# Designing a minibinder against a pyrimidine dimer DNA glycosylase

The target, a DNA repair glycosylase and abasic-site lyase: MRLWHQALLPLLPRAQILGQHRECCALRGKGWGKKHSTVNYVFTHSYKKLVDYHFLVLKEMEHRGYTPDPKWYSPEYRGKNIGPWPNLLIKEASQLDNTTIFPEHNKDYLEECIANLRQKGIDLKVPFPGDSCSS

The starting 92-residue binder: MSKKEKILVRALYKLLRIYDKYGKKMSFEEKASLSDAMNDIAALSENSPPKDFDAFDYFFMALNERIGGDKPLSESENYKKFKKFVEENLGV

The site is largely helical, with target R14, A15, L18 and R22 in helices and Y66, K80 and N81 in nearby loops. The binder meets it through helices 2 and 3 and adjoining loops.

All structures and binding effects here are computed, not measured. Mutations always refer to the binder, and each design is compared with the parent, the best sequence so far.

## Design 1

F28->N + D57->G + L63->F sharply reduces predicted binding. Binder D57 forms a salt bridge with target R14 and a hydrogen bond with target Y66; glycine, lacking a side chain, supplies neither. The pose shifts, and a new hydrogen bond from N28 to the backbone of target G31 apparently cannot compensate.

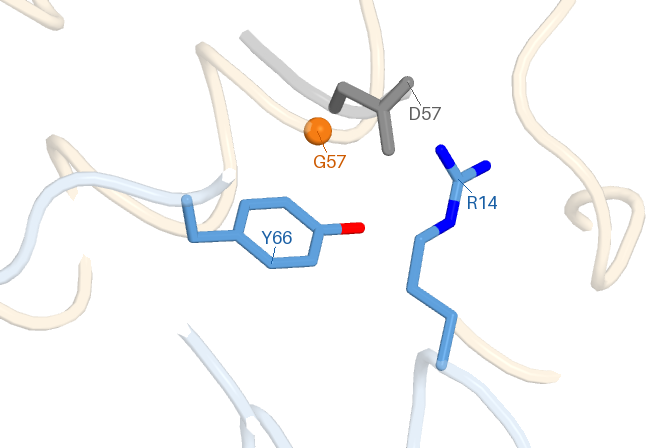
D57->G beside target R14 and Y66, with the old side chain gray, the new orange and target residues blue. Only one of the repeated predictions is pictured each time, with dashes for its possible hydrogen bonds; the text goes by what most predictions agree on, which may be fewer bonds.

## Design 2

With A11->L + D57->E + F60->V + N64->S, predicted binding is greatly reduced. E57 keeps its charge but loses the bonds to target R14 and Y66, suggesting that length matters too. V60 reaches only target L18, whereas phenylalanine also covers R14 and A15. The shorter S64 gives up asparagine's hydrogen bonds to target R22 and the L18 backbone.

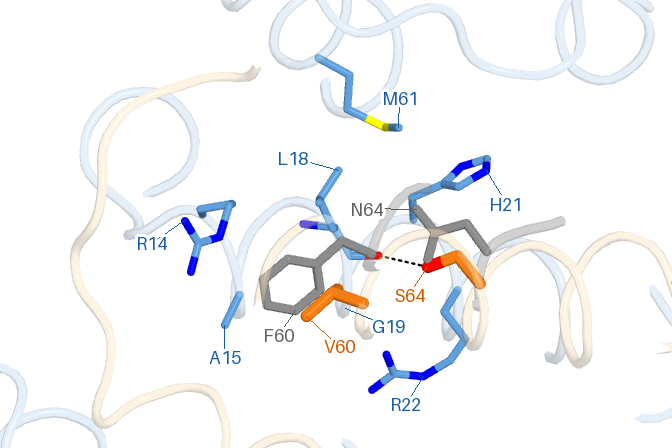
N64->S and F60->V near target R14, A15, L18 and R22.

## Design 3

A43->S + E46->P + F60->H + N64->R reduces predicted binding severely. No reliable pose emerges, so explanations are tentative: histidine makes the contact with target L18 more polar, and R64 would bring positive charge toward target R22.

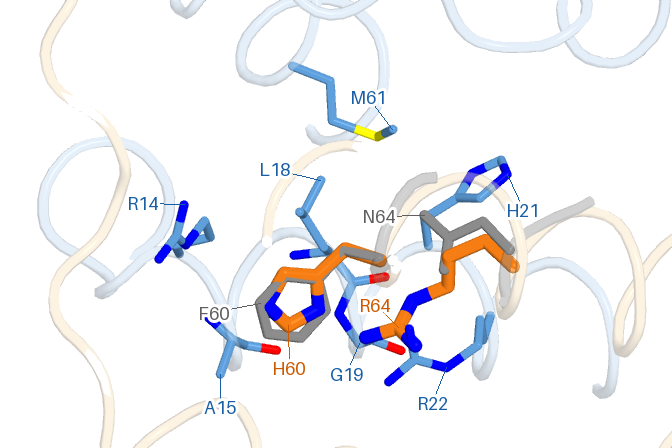
N64->R and F60->H overlaid on the parent's pose, near target L18 and R22.

## Design 4

A large reduction in predicted binding follows N39->K + E46->Q + F56->I + P72->Q. Binder N39 hydrogen-bonds to target R22, but lysine, positive like arginine, does not. Q46 loses a backbone hydrogen bond to target R14. In the shifted pose, the unmutated binder S45 and N64 lose hydrogen bonds as well.

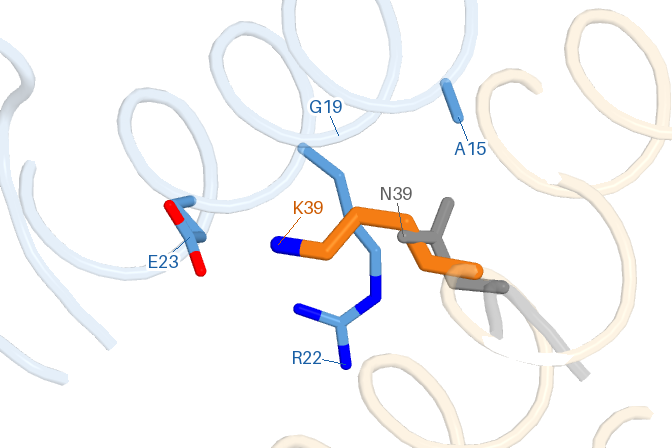
N39->K near target A15, G19, R22 and E23.

## Design 5

For A43->F + M61->D + I67->E, predicted binding is strongly reduced. F43 gains packing against target P13, G121 and I122, and E67 pairs with target R22. However, D61 gives up methionine's packing against target M61 and Y66, and the pose moves. New contacts need not mean a better overall fit.

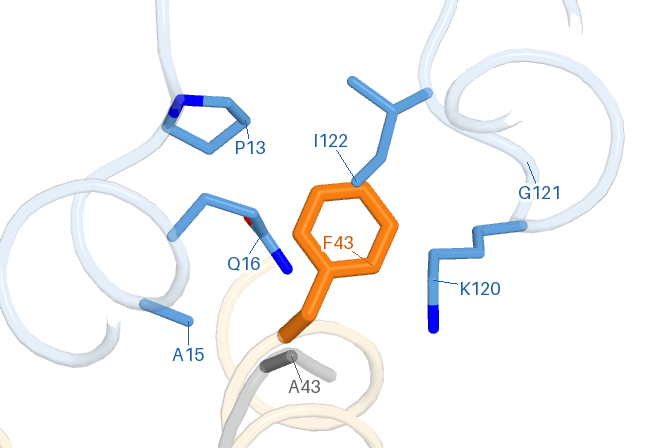
A43->F near target P13, G121 and I122.

## Design 6

N39->H + E46->Q + N64->F + D70->E reduces predicted binding. F64 lies against target L18 and R22, but its ring cannot replace asparagine's hydrogen bonds. H39 bonds to the backbone of target A15 instead of R22, and E70 loses the hydrogen bond to target N81.

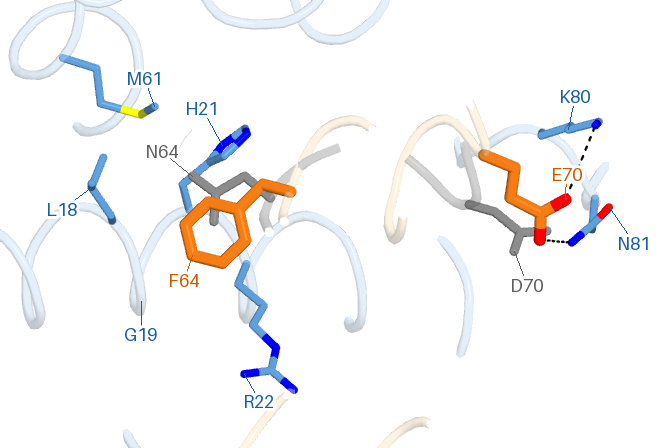
N64->F and D70->E near target L18, R22, K80 and N81.

## Design 7

Predicted binding is reduced by A43->L + N47->Y + D54->E + F56->H. L43 reaches target I122, and Y47 bonds to the backbone of target G121. Meanwhile the pose shifts and target R14 loses its links to binder positions 45 and 54, possibly the greater cost.

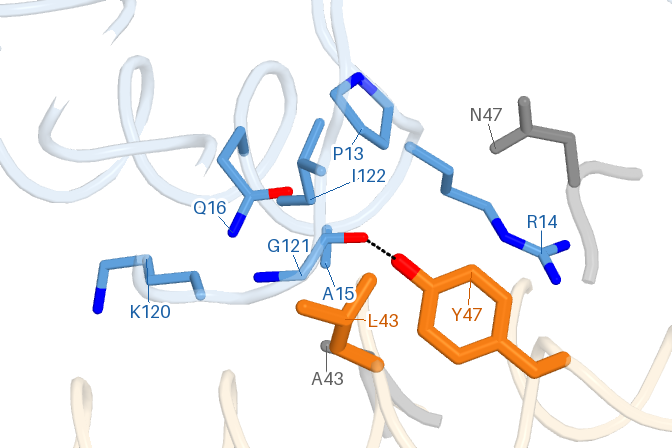
A43->L and N47->Y near target P13, G121 and I122.

## Design 8

F60->W + L63->N + G68->S leaves predicted binding much reduced. W60 covers the same target residues as phenylalanine, but N63 drops leucine's packing against target R22, and binder N64 loses its hydrogen bonds. The larger ring may displace helix 3, though its effect is not isolated.

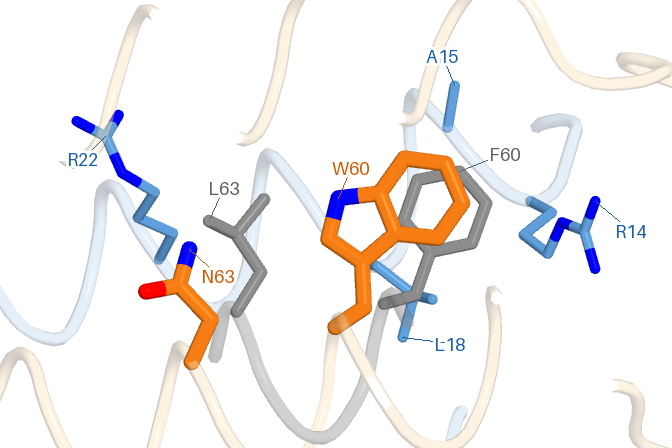
F60->W and L63->N near target R14, A15, L18 and R22.

## Design 9

With I67->K + G68->Q + D70->S, predicted binding is reduced. Q68 adds packing against target C25 and W72, but S70 no longer bonds to target N81. K67 places a positive charge beside target R22, probably a repulsive pairing.

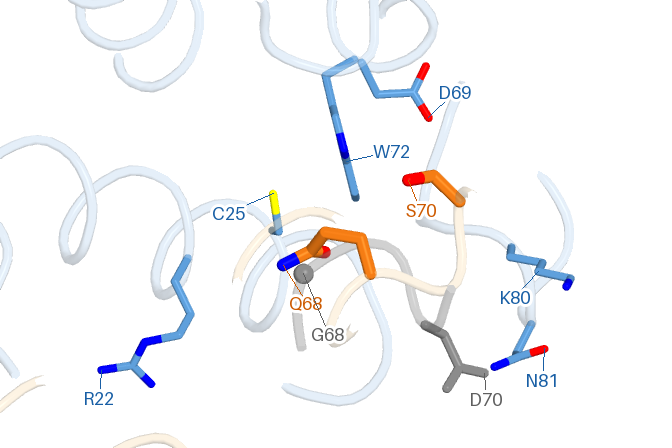
G68->Q and D70->S near target C25, W72 and N81.

## Design 10

F28->L + M61->K + L63->M + N64->E brings a steep reduction in predicted binding, and the complex cannot be modelled confidently. One plausible cause is position 64: glutamate's side chain, unlike asparagine's, cannot donate a hydrogen bond to the backbone of target L18.

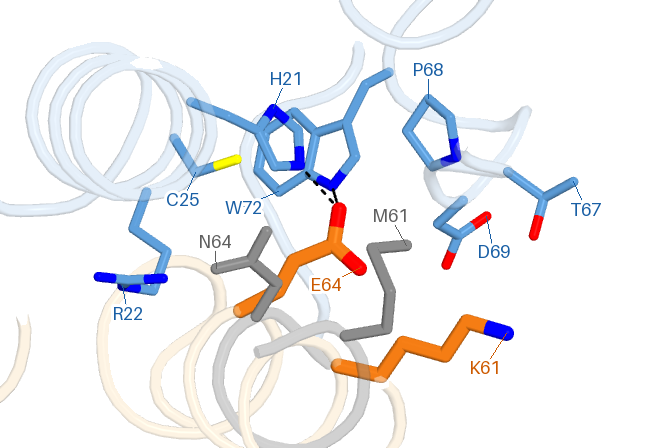
N64->E and M61->K near target H21, R22 and C25.

## Design 11

F53->G + F60->L + M61->Q improves predicted binding, and this design becomes the parent. L60 still covers target R14, A15 and L18 with less bulk, and Q61 keeps contact with target Y66. G53 gives up packing against target G65 and Y66, while binder F28 settles against target M1, A26 and G31. Similar F28 contacts appear in designs 5 and 7, so they alone do not explain the gain.

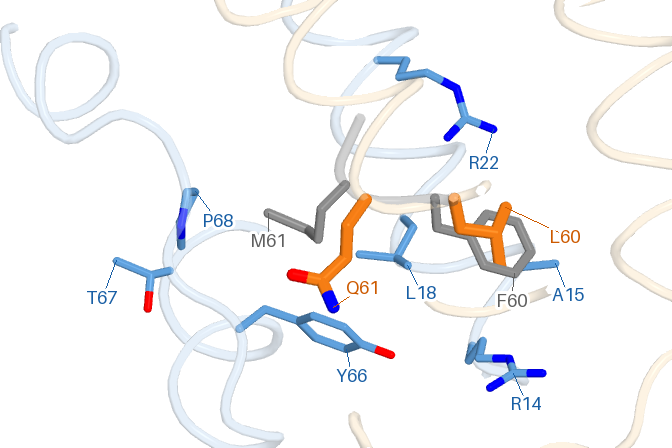
F60->L and M61->Q near target R14, A15, L18 and Y66.

## Design 12

Predicted binding is sharply reduced by A42->V + N47->M + S48->W. The pose becomes too uncertain to read. In the parent, binder N47 and S48 hydrogen-bond to target R14, and larger, greasier side chains may crowd this loop.

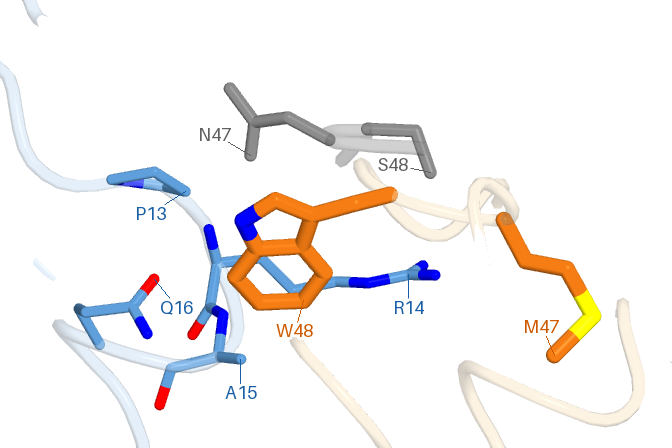
S48->W and N47->M overlaid on the parent's pose, near target P13 and R14.

## Design 13

D40->E + D54->Q + D70->N reduces predicted binding. The longer E40 loses the salt bridge to target K120, and neutral Q54 loses the one to target R14. N70 still rests against target K80, so the broken charge pairs are the likelier cause.

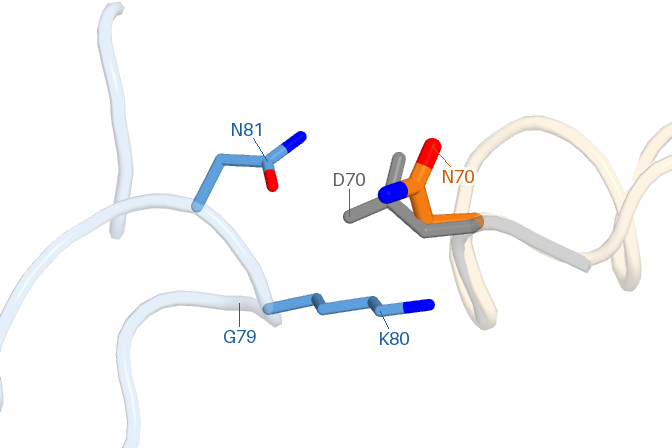
D70->N beside target G79, K80 and N81.

## Design 14

After A55->L + I67->V + G68->A, predicted binding is essentially unchanged, and the parent stays. L55 makes no lasting target contact, and V67 still meets target R22. A68 trades a backbone hydrogen bond to target W72 for packing against R22 and C25, while several hydrogen bonds to target R14 disappear. Gains and losses may cancel.

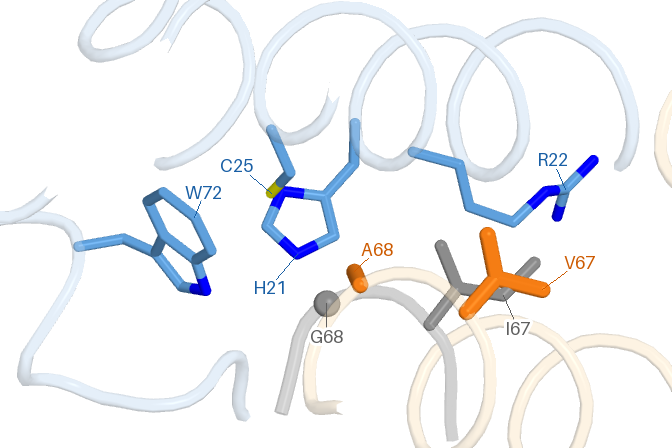
G68->A and I67->V near target R22, C25 and W72.

## Design 15

With S35->D + N47->R + G68->A + G69->D, predicted binding is improved, giving a new parent. Where serine has no steady contact, D35 forms a salt bridge with target R22. A68 rests against target C25, and binder D69 hydrogen-bonds to target W72 despite lying near the target's own D69. R47 gives up asparagine's contacts with target P13 and R14. The acids are plausible contributors, but neither is tested alone.

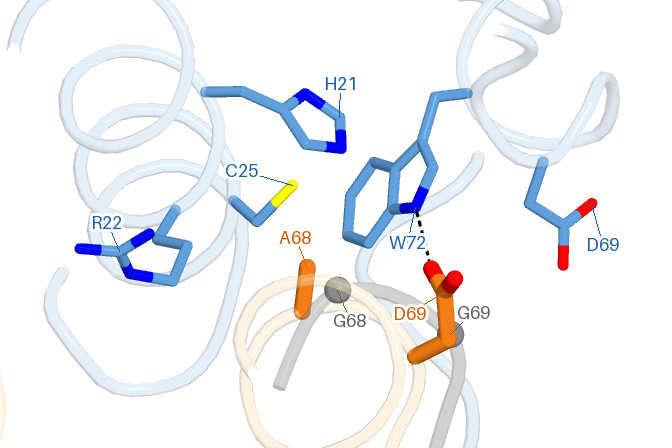
G68->A and G69->D near target C25, D69 and W72.

## Design 16

D35->I + N64->D + A68->G greatly reduces predicted binding, leaving no dependable pose. Isoleucine cannot form a salt bridge with target R22, and glycine removes the methyl group facing target C25. D64 keeps asparagine's shape but lacks its hydrogen-bond donor, which may matter at the backbone of target L18.

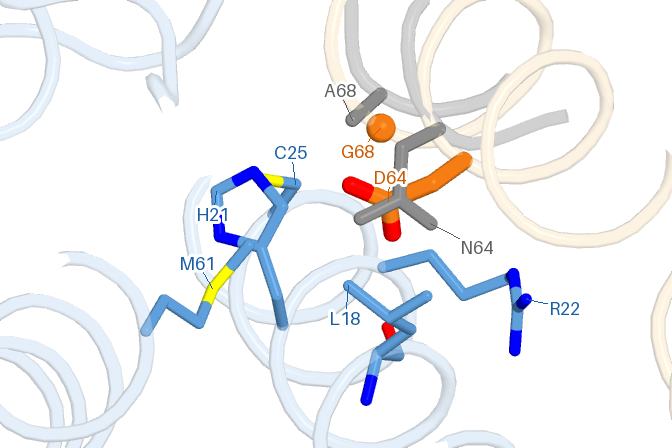
N64->D and A68->G near target L18, R22 and C25.

## Design 17

Predicted binding is strongly reduced with D35->R + A42->T + L60->E. R35 pairs with target E23 instead of R22. E60 forms a salt bridge with target R14 but leaves A15, while binder S45 and D54 lose their bonds to R14. The new acid may compete with those partners and sit poorly beside hydrophobic target L18.

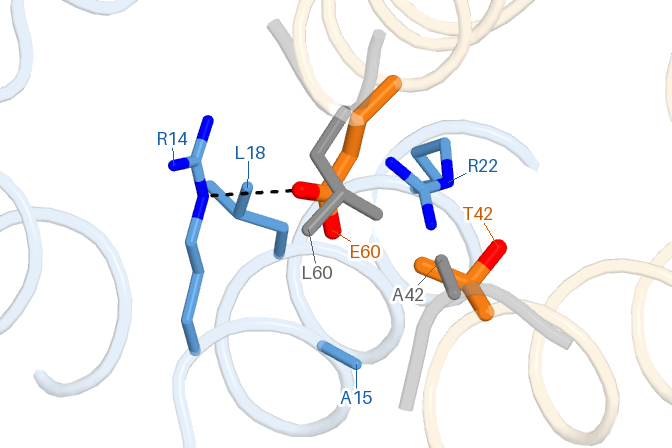
L60->E and A42->T near target R14, A15, L18 and R22.

## What this target asks of a binder

Design 15 is the best overall, with a confidently modelled interface and predicted binding greatly improved over the start. It carries F53->G + F60->L + M61->Q from design 11, plus S35->D + N47->R + G68->A + G69->D.

Its sequence: MSKKEKILVRALYKLLRIYDKYGKKMSFEEKASLDDAMNDIAALSERSPPKDGDAFDYFLQALNERIADDKPLSESENYKKFKKFVEENLGV

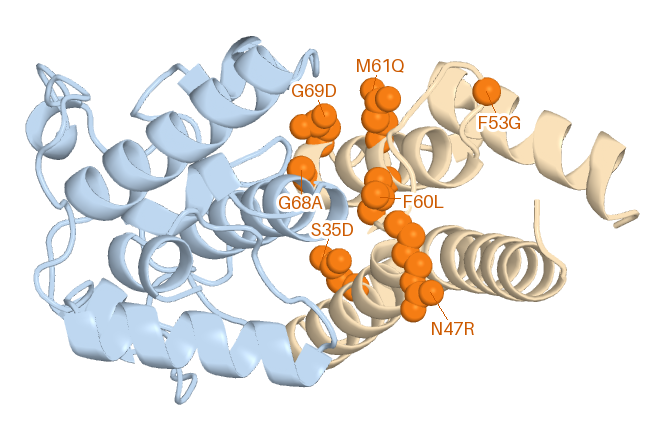
The final complex, with the target pale blue, the binder pale orange and mutated side chains as orange spheres.

Because the mutations come in groups, preferences at single positions are inferences. The predictions favor surrounding target R14 and R22 with acidic and polar partners. Binder E46, D54 and D57 form salt bridges with R14, and S45 adds a hydrogen bond. Binder D35, N39 and N64 engage R22, while L63 and I67 lie against it. Asparagine seems especially suited to position 64, where it also bonds to the target backbone; every design replacing it has reduced predicted binding.

Between the arginines, the predictions favor a medium-sized hydrophobic side chain, leucine, at binder position 60 and an uncharged one at 61. Around the edge, binder F28 packs near target A26, D40 pairs with target K120, A68 meets target C25, and D69 and D70 bond to target W72 and N81, respectively.

The predictions argue against positive charge facing target R22, charge at binder positions 60 and 61, added bulk at 43 and 48, and lengthening or neutralizing the aspartates that pair with target R14.